Client: The target is an NYN domain-containing protein from the Patescibacteria group: MDIQEFKTQYYFFQPEMYGNIYAFVDFGNVRPWAKDFWPDENRFRFCSEVDIKKLSEVCDWVKPKRKFFYYGHFAKRNDLDINHRLNVRHRSSFFRIDKALKSGFLTKTKEVKVISQYDEDGKFLGKLPKCNFDVEITMDMLMKINKYDSVMLFSGDSDFGELLVI

The starting minibinder is: MKIRIERNGEPIPPDDDDSFFVLILIKNPTEPPPGPNVIIVEDDDDNIVASGHYIPASDPRFLRPPVDDD

Co-folded model of the target and the binder:
């Protein structure tokens, strides 16, 4: 299927209506979408996460003036072996940042926090990595509100539309 | 503040707001945009304060990994 045919038939994108567009991509939200919506496909062949270059190409469908990539990275552990799983995770997270930069994104990154989980009885359930960008995206949208006419949001939360009322 | 979601002019229940894949929202629109997948943001007086398009999160074709043999 031709990309222009796909745009017009399924999404009805009309760039002339949008003016200056800023795109805001919360990669934590979009990262698992290929896995979640195509479970019947061979995930080893198609990767378990969204291709960052293709994500940038989708943003470019509307010719945005700016496109921002929000991503939590893992810290380097100098106290651990270079091949320890935490240092492998660190290097993998910076590979994604580099790929986003090379794909034309402006990157906004911060360190992932590990949060201990407990049940209602105080029993330890494990540790979960957390990296929420809702505040950072909200602040960037408001601080730049006079720079754009429209936003492109890669998020499952339509409540971001309320920011445009002010 | 309320959000209305329409598909081909028909309202869709707003109970699955985490199902959106991509939103394009126009600030202070003069008219609703044309197209099948429309989202409208209204204030408490039913004035439209933003409107635009959405791509549903369930659409399998949008960011699908490359397929070698189709």
């Amino acid at each position: 299927m031709d990309i222009q045919e796909f745009k017009t038939q399924y999404y009805f994108f009309q760039p002339e209506m949008y003016g200056n567009i800023y795109a805001f991509v919360d990669f934590g939200n979009v990262r698992p979408w290929a896995k979640d919506f195509w479970p019947d496909e061979n995930r080893f062949r198609f990767c378990s996460e969204v291709d960052i270059k293709k994500l940038s190409e989708v943003c470019d469908w509307v010719k945005p003036k700016r496109k921002f990539f929000y991503y939590g990275h893992f810290a380097k552990r100098n106290d651990l072996d270079i091949n320890h799983r935490l240092n492998v995770r660190h290097r993998s997270s910076f590979f994604r940042i580099d790929k986003a930069l090379k794909s034309g994104f402006l990157t906004k990154t911060k360190e992932v926090k590990v949060i201990s989980q407990y049940d209602e009885d105080g029993k330890f359930l494990g540790k979960l990595p957390k990296c929420n960008f809702d505040v950072e995206i909200t602040m960037d949208m408001l601080m730049k509100i006079n720079k754009y006419d429209s936003v492109m949001l890669f998020s499952g939360d339509s409540d971001f539309g309320e920011l445009l009322v002010i | 503040m309320k959000i209305r979601i329409e598909r081909n002019g028909e309202p869709i229940p707003p109970d699955d707001d985490d199902s959106f894949f991509v939103l394009i929202l126009i600030k202070n629109p003069t008219e609703p945009p044309p197209g099948p997948n429309v989202i409208i943001v209204e204030d408490d007086d039913d004035n439209i304060v933003a409107s635009g398009h959405y791509i549903p999160a369930s659409d399998p074709r949008f960011l699908r990994p490359p397929v070698d043999d189709d």

Consultant: The structures and binding effects are all predicted, not measured, and could be mistaken.

Client: Tell me whether the binder's M1E/I3F variant gains or loses affinity.

Consultant: It loses predicted affinity, so the starting design remains our reference. Binder Met1 originally rests against target Val165, while Ile3 has no stable contact. A charge may suit that hydrophobic spot poorly, but the variant cannot be placed reliably.

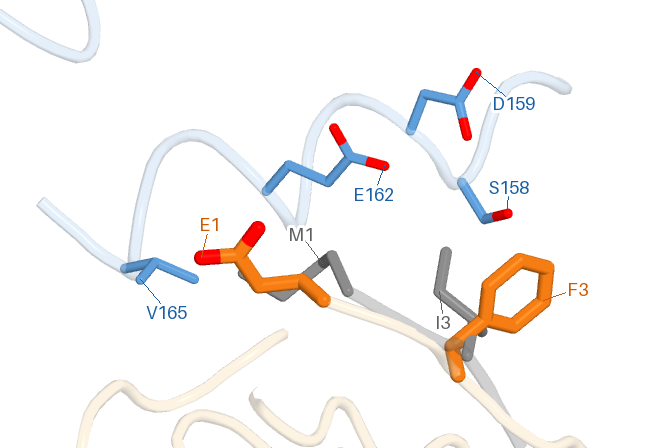
M1E/I3F overlaid on the reference pose near target Ser158, Asp159, Glu162 and Val165, with old side chains gray, new ones orange and target residues blue. These views use one predicted model apiece and draw its polar contacts as dashes; only those that persist from model to model count as bonds in the text.

Client: Does G35A/I55L lose or gain affinity relative to the reference?

Consultant: It loses modelled affinity and is dropped. Binder loop residue Gly35 and strand residue Ile55 only graze target Phe12 and Tyr11, respectively. The variant has no dependable pose, and such light contacts don't explain why.

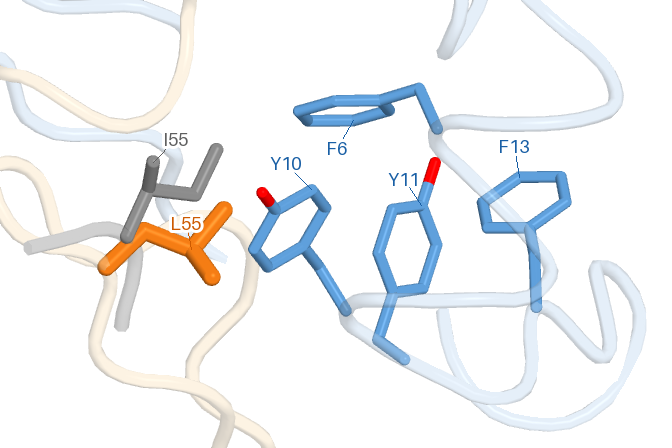
I55L beside target Phe6, Tyr10, Tyr11 and Phe13.

Client: Is I24S/P66A predicted to strengthen or weaken binding?

Consultant: Predicted to weaken it, so the reference stays. Ile24, on the binder's second strand, nestles against target Tyr18 and Met152; binder Pro66 has no lasting contact. The variant's placement is uncertain, but small, polar serine probably leaves that hydrophobic patch unfilled.

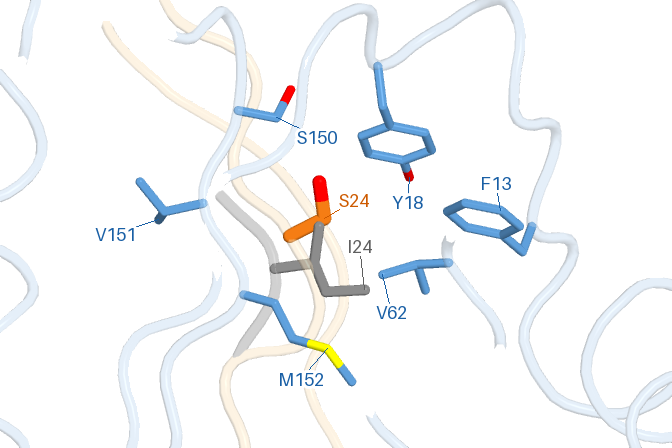
I24S among target Phe13, Tyr18, Val62 and Met152.

Client: Would I26V/G35L be a stronger or weaker candidate?

Consultant: Weaker, the prediction suggests, and it is set aside. Binder Ile26 leans on target Tyr18, which shorter valine may struggle to reach, while leucine could restrict the binder's loop at position 35. Without a trustworthy pose, both are guesses.

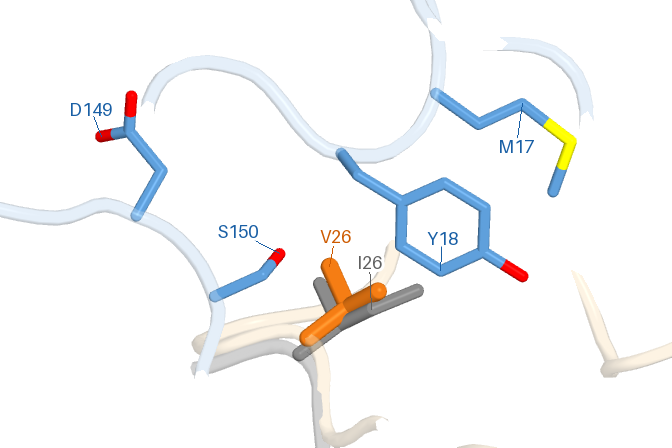
I26V near target Met17, Tyr18, Asp149 and Ser150.

Client: Real talk, is D17L/L23F bad news for binding?

Consultant: No, the prediction is neutral, and the reference stays. Replacing binder Asp17 removes a like charge near target Asp157. Binder Phe23 keeps the backbone hydrogen bond to target Leu153 and adds packing against Leu153, Ser155 and Phe160. The pose shifts, and these apparently helpful changes bring no net benefit.

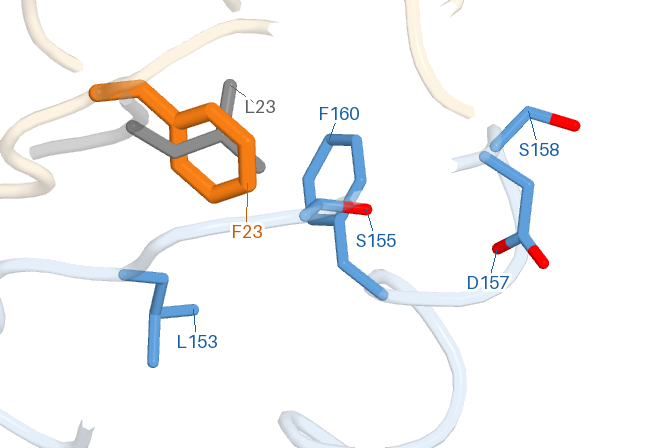
L23F with target Leu153, Ser155 and Phe160.

Client: Tell me whether L23F/I26K gains or loses affinity.

Consultant: It gains predicted affinity and becomes the reference. Binder Phe23 adds packing against target Leu153 and Ser155. Binder Lys26 preserves the contact with target Tyr18, lies against Met17 and hydrogen-bonds to its backbone. Lysine's long hydrocarbon stem and polar tip seem suited to this spot, though this round cannot separate the substitutions.

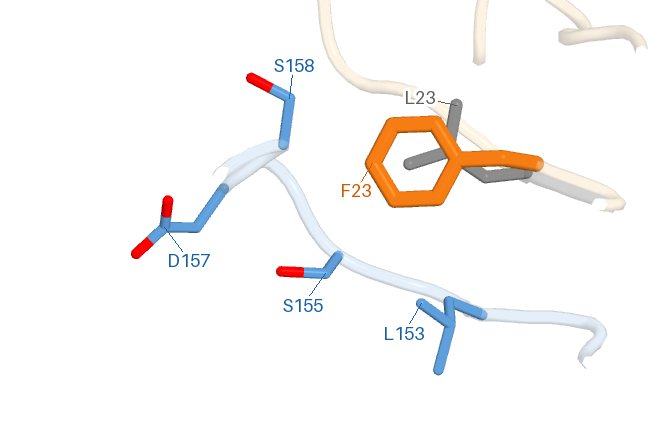
L23F beside target Leu153, Ser155, Asp157 and Ser158.

Client: Relative to that reference, does L25W/A57Y lose or gain affinity?

Consultant: It loses computed affinity and is discarded. Binder Leu25 pairs its backbone with target Val151 and touches Leu164, while binder Ala57 sits against target Phe37. Large aromatic rings may crowd these sites, but no reliable pose emerges to show it.

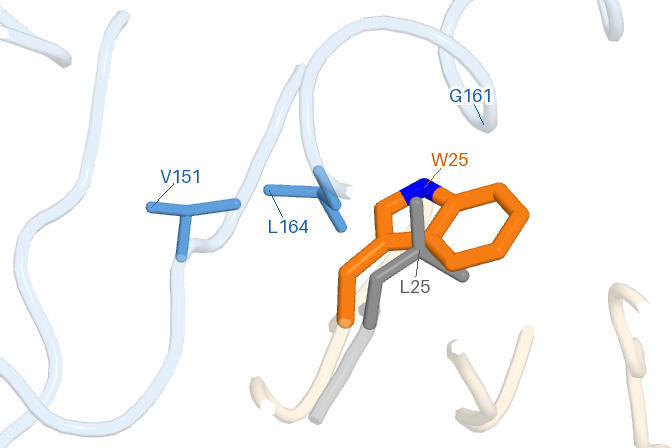
L25W near target Val151, Gly161 and Leu164.

Client: Is F20R/I24L predicted to strengthen or weaken binding?

Consultant: Predicted to strengthen it, and both substitutions carry forward. In a binder loop, Arg20 retains phenylalanine's contacts with target Trp33 and Gly156, adds Phe37 and forms a salt bridge with Asp36. Binder Leu24 reaches target Ile21 while keeping Phe13, Tyr18, Val62 and Met152. Charge pairing and a better-fitting branch could both contribute.

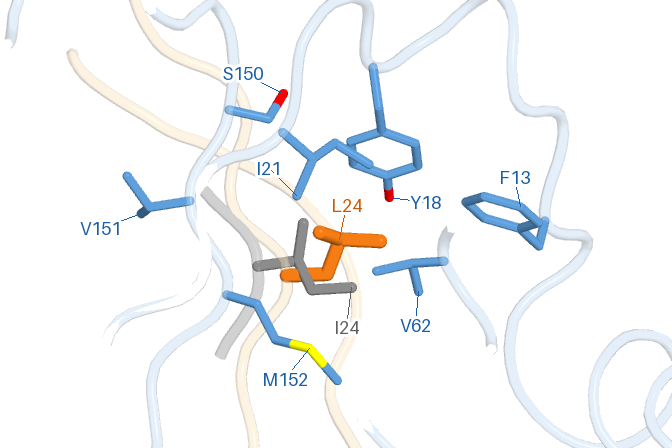
I24L among target Phe13, Tyr18, Ile21, Val62 and Met152.

Client: Would A57M/P65K make a stronger or weaker candidate?

Consultant: Neither; it seems equivalent in the prediction, so the reference holds. Binder Met57 keeps target Trp33 but trades Phe37 for the target's Met1. Binder position 65 leaves target Ala34 and Trp38 for Glu49 and Asp51, bonding backbone to backbone with Glu49. The shifted pose apparently exchanges contacts of similar value.

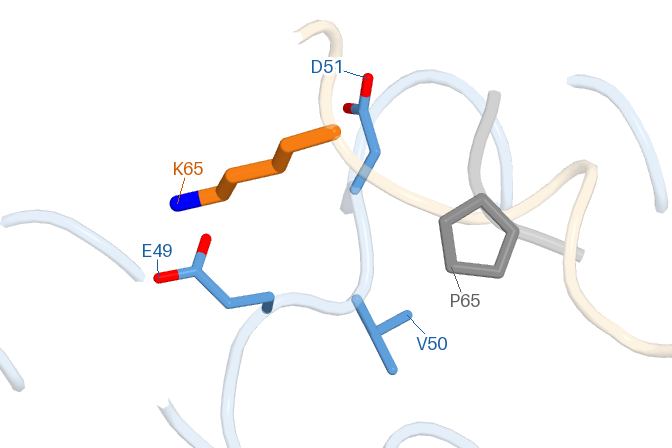
P65K near target Glu49, Val50 and Asp51, with the old binder overlaid on the new pose.

Client: Is F23L/P36A bad news for binding?

Consultant: No, predicted binding is about level, and the reference is unchanged. Binder Leu23 keeps the backbone bond to target Leu153 and the Phe160 contact, packing against Leu153 instead of Ser155. Binder Ala36 gives up proline's contact with target Phe12, which therefore looks dispensable.

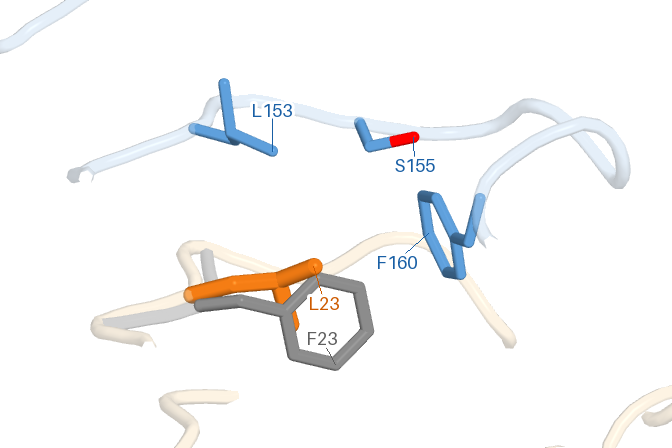
F23L with target Leu153, Ser155 and Phe160.

Client: Tell me whether G52E/P60V gains or loses affinity.

Consultant: It loses a great deal of predicted affinity and is dropped. Binder loop residues Gly52 and Pro60 only brush target Tyr18 and Trp38; their replacements meet Leu164 and Val58 instead. Binder His53 also loses its hydrogen bond to target Tyr18. Glycine's flexibility and proline's rigidity may be shaping these loops for their neighbours.

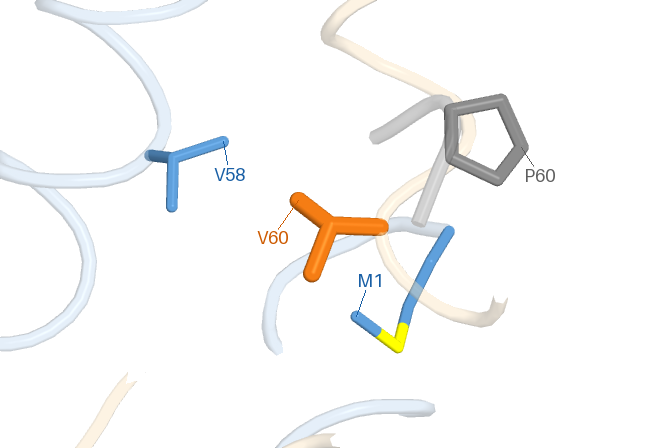
P60V near target Met1 and Val58, with the old binder overlaid on the new pose.

Client: Does F21G/P36K lose or gain affinity against the reference?

Consultant: It gains modelled affinity and takes over as the reference. Binder Gly21 keeps the backbone bond to target Ser155, while Lys36 lacks proline's contact with target Phe12. Binder Val22, Leu25 and Lys27 pick up target Phe12, Leu163 and Ile166, respectively, although other contacts disappear. Removing the ring may let the strand settle more closely.

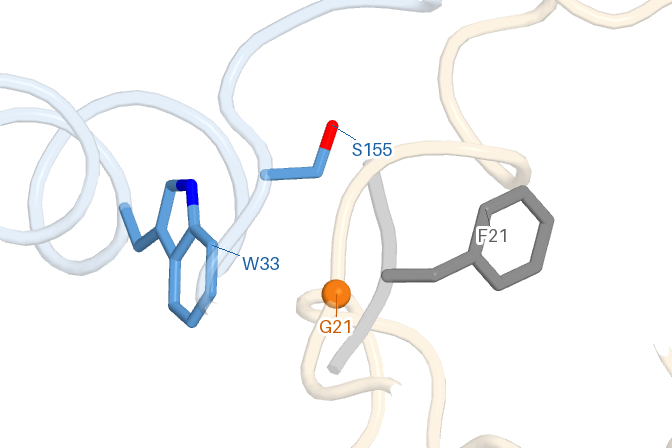
F21G beside target Trp33 and Ser155.

Client: Is F23L/L24I predicted to strengthen or weaken binding?

Consultant: Predicted to weaken it, so neither reversion is kept. Binder Leu23 preserves phenylalanine's contacts, but Ile24 loses target Phe12 and Met152 while gaining Phe13. Binder Lys26 also loses its bond to target Met17. Since F23L is tolerated alongside P36A, position 24 is the likelier cause.

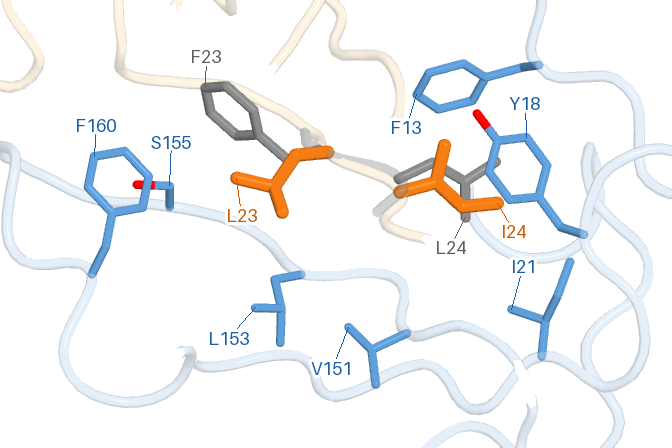
F23L/L24I among target Phe13, Tyr18, Ile21, Leu153 and Phe160.

Client: Would I39M/F62Y be a stronger or weaker candidate?

Consultant: Weaker, by prediction, so the reference stands. On the binder's third strand, Met39 loses isoleucine's contact with target Phe160. Binder Phe62 nestles among target Phe6, Val58 and Trp61, whereas tyrosine only skims the latter two. Its hydroxyl may be unwelcome in that nonpolar patch.

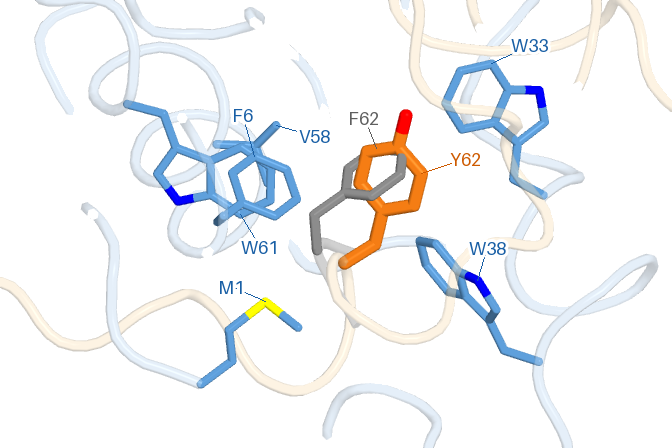
F62Y near target Phe6, Val58 and Trp61.

Client: Real talk, is K27M/Y54L bad news?

Consultant: Yes, predicted binding suffers, and the pair is dropped. Binder Lys27 hydrogen-bonds to the backbones of target Ile145 and Tyr148. Methionine keeps the backbone pairing with Asp149 but lacks the amino group for those bonds, and loses target Ile166 too. Binder Leu54 forfeits tyrosine's faint contacts with target Tyr10 and Phe12, so either substitution may contribute.

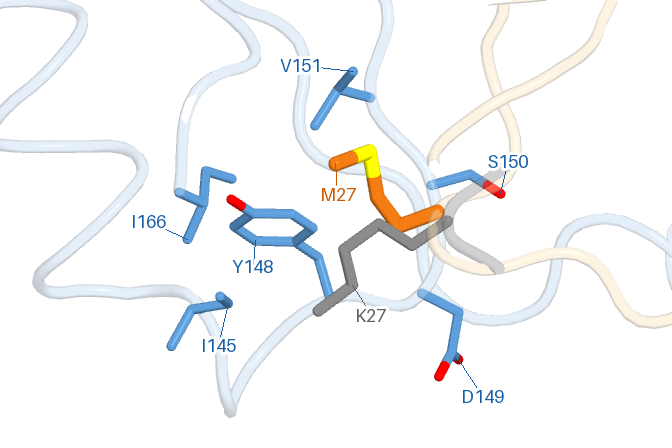
K27M with target Ile145, Tyr148, Asp149 and Ile166.

Client: Tell me whether G21Y/R64M gains or loses affinity.

Consultant: It loses predicted affinity and is not kept. Binder Tyr21 retains the backbone bond to target Ser155 and adds Phe160, but binder Val22 loses target Phe12. Binder Met64 loses arginine's glancing contacts with target Trp38 and Asp40. A ring at position 21 may displace the strand, though the contacts don't settle it.

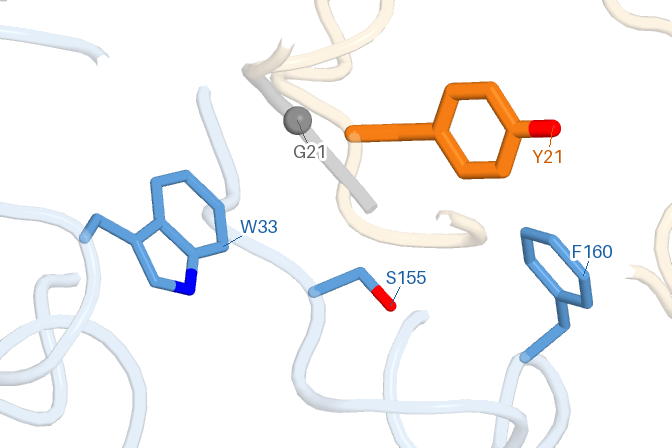
G21Y beside target Trp33, Ser155 and Phe160.

Client: Which design comes out best overall?

Consultant: The one carrying F20R/F21G/L23F/I24L/I26K/P36K, predicted to bind far better than the start, with a confidently modelled interface: MKIRIERNGEPIPPDDDDSRGVFLLKKNPTEPPPGKNVIIVEDDDDNIVASGHYIPASDPRFLRPPVDDD

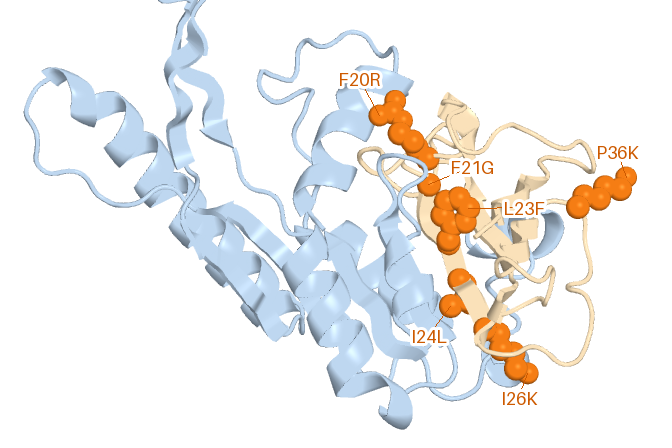
The whole final complex, with the target pale blue, the binder pale orange and side chains that differ from the start as orange spheres.

Client: What does this target want from a binder?

Consultant: The predictions favor a strand whose positions 21, 23, 25 and 27 pair backbones with target Ser155, Leu153, Val151 and Asp149. Side-chain preferences are inferences, because the substitutions come in pairs. Along that binder strand, they point to glycine at 21, phenylalanine or perhaps leucine at 23, and leucine at 24 against target Tyr18, Ile21 and Met152. Lysines at 26 and 27 supply hydrogen bonds to the target's backbone.

Beyond the strand, they favor binder Arg20 beside target Asp36, binder Ile39 against target Phe160, and binder Phe62 in its nonpolar patch. They argue against aromatic bulk at binder positions 21, 25 and 57, a small polar residue at 24, a hydroxyl on the ring at 62, removing the amino group at 27 and, above all, replacing Gly52 and Pro60 together.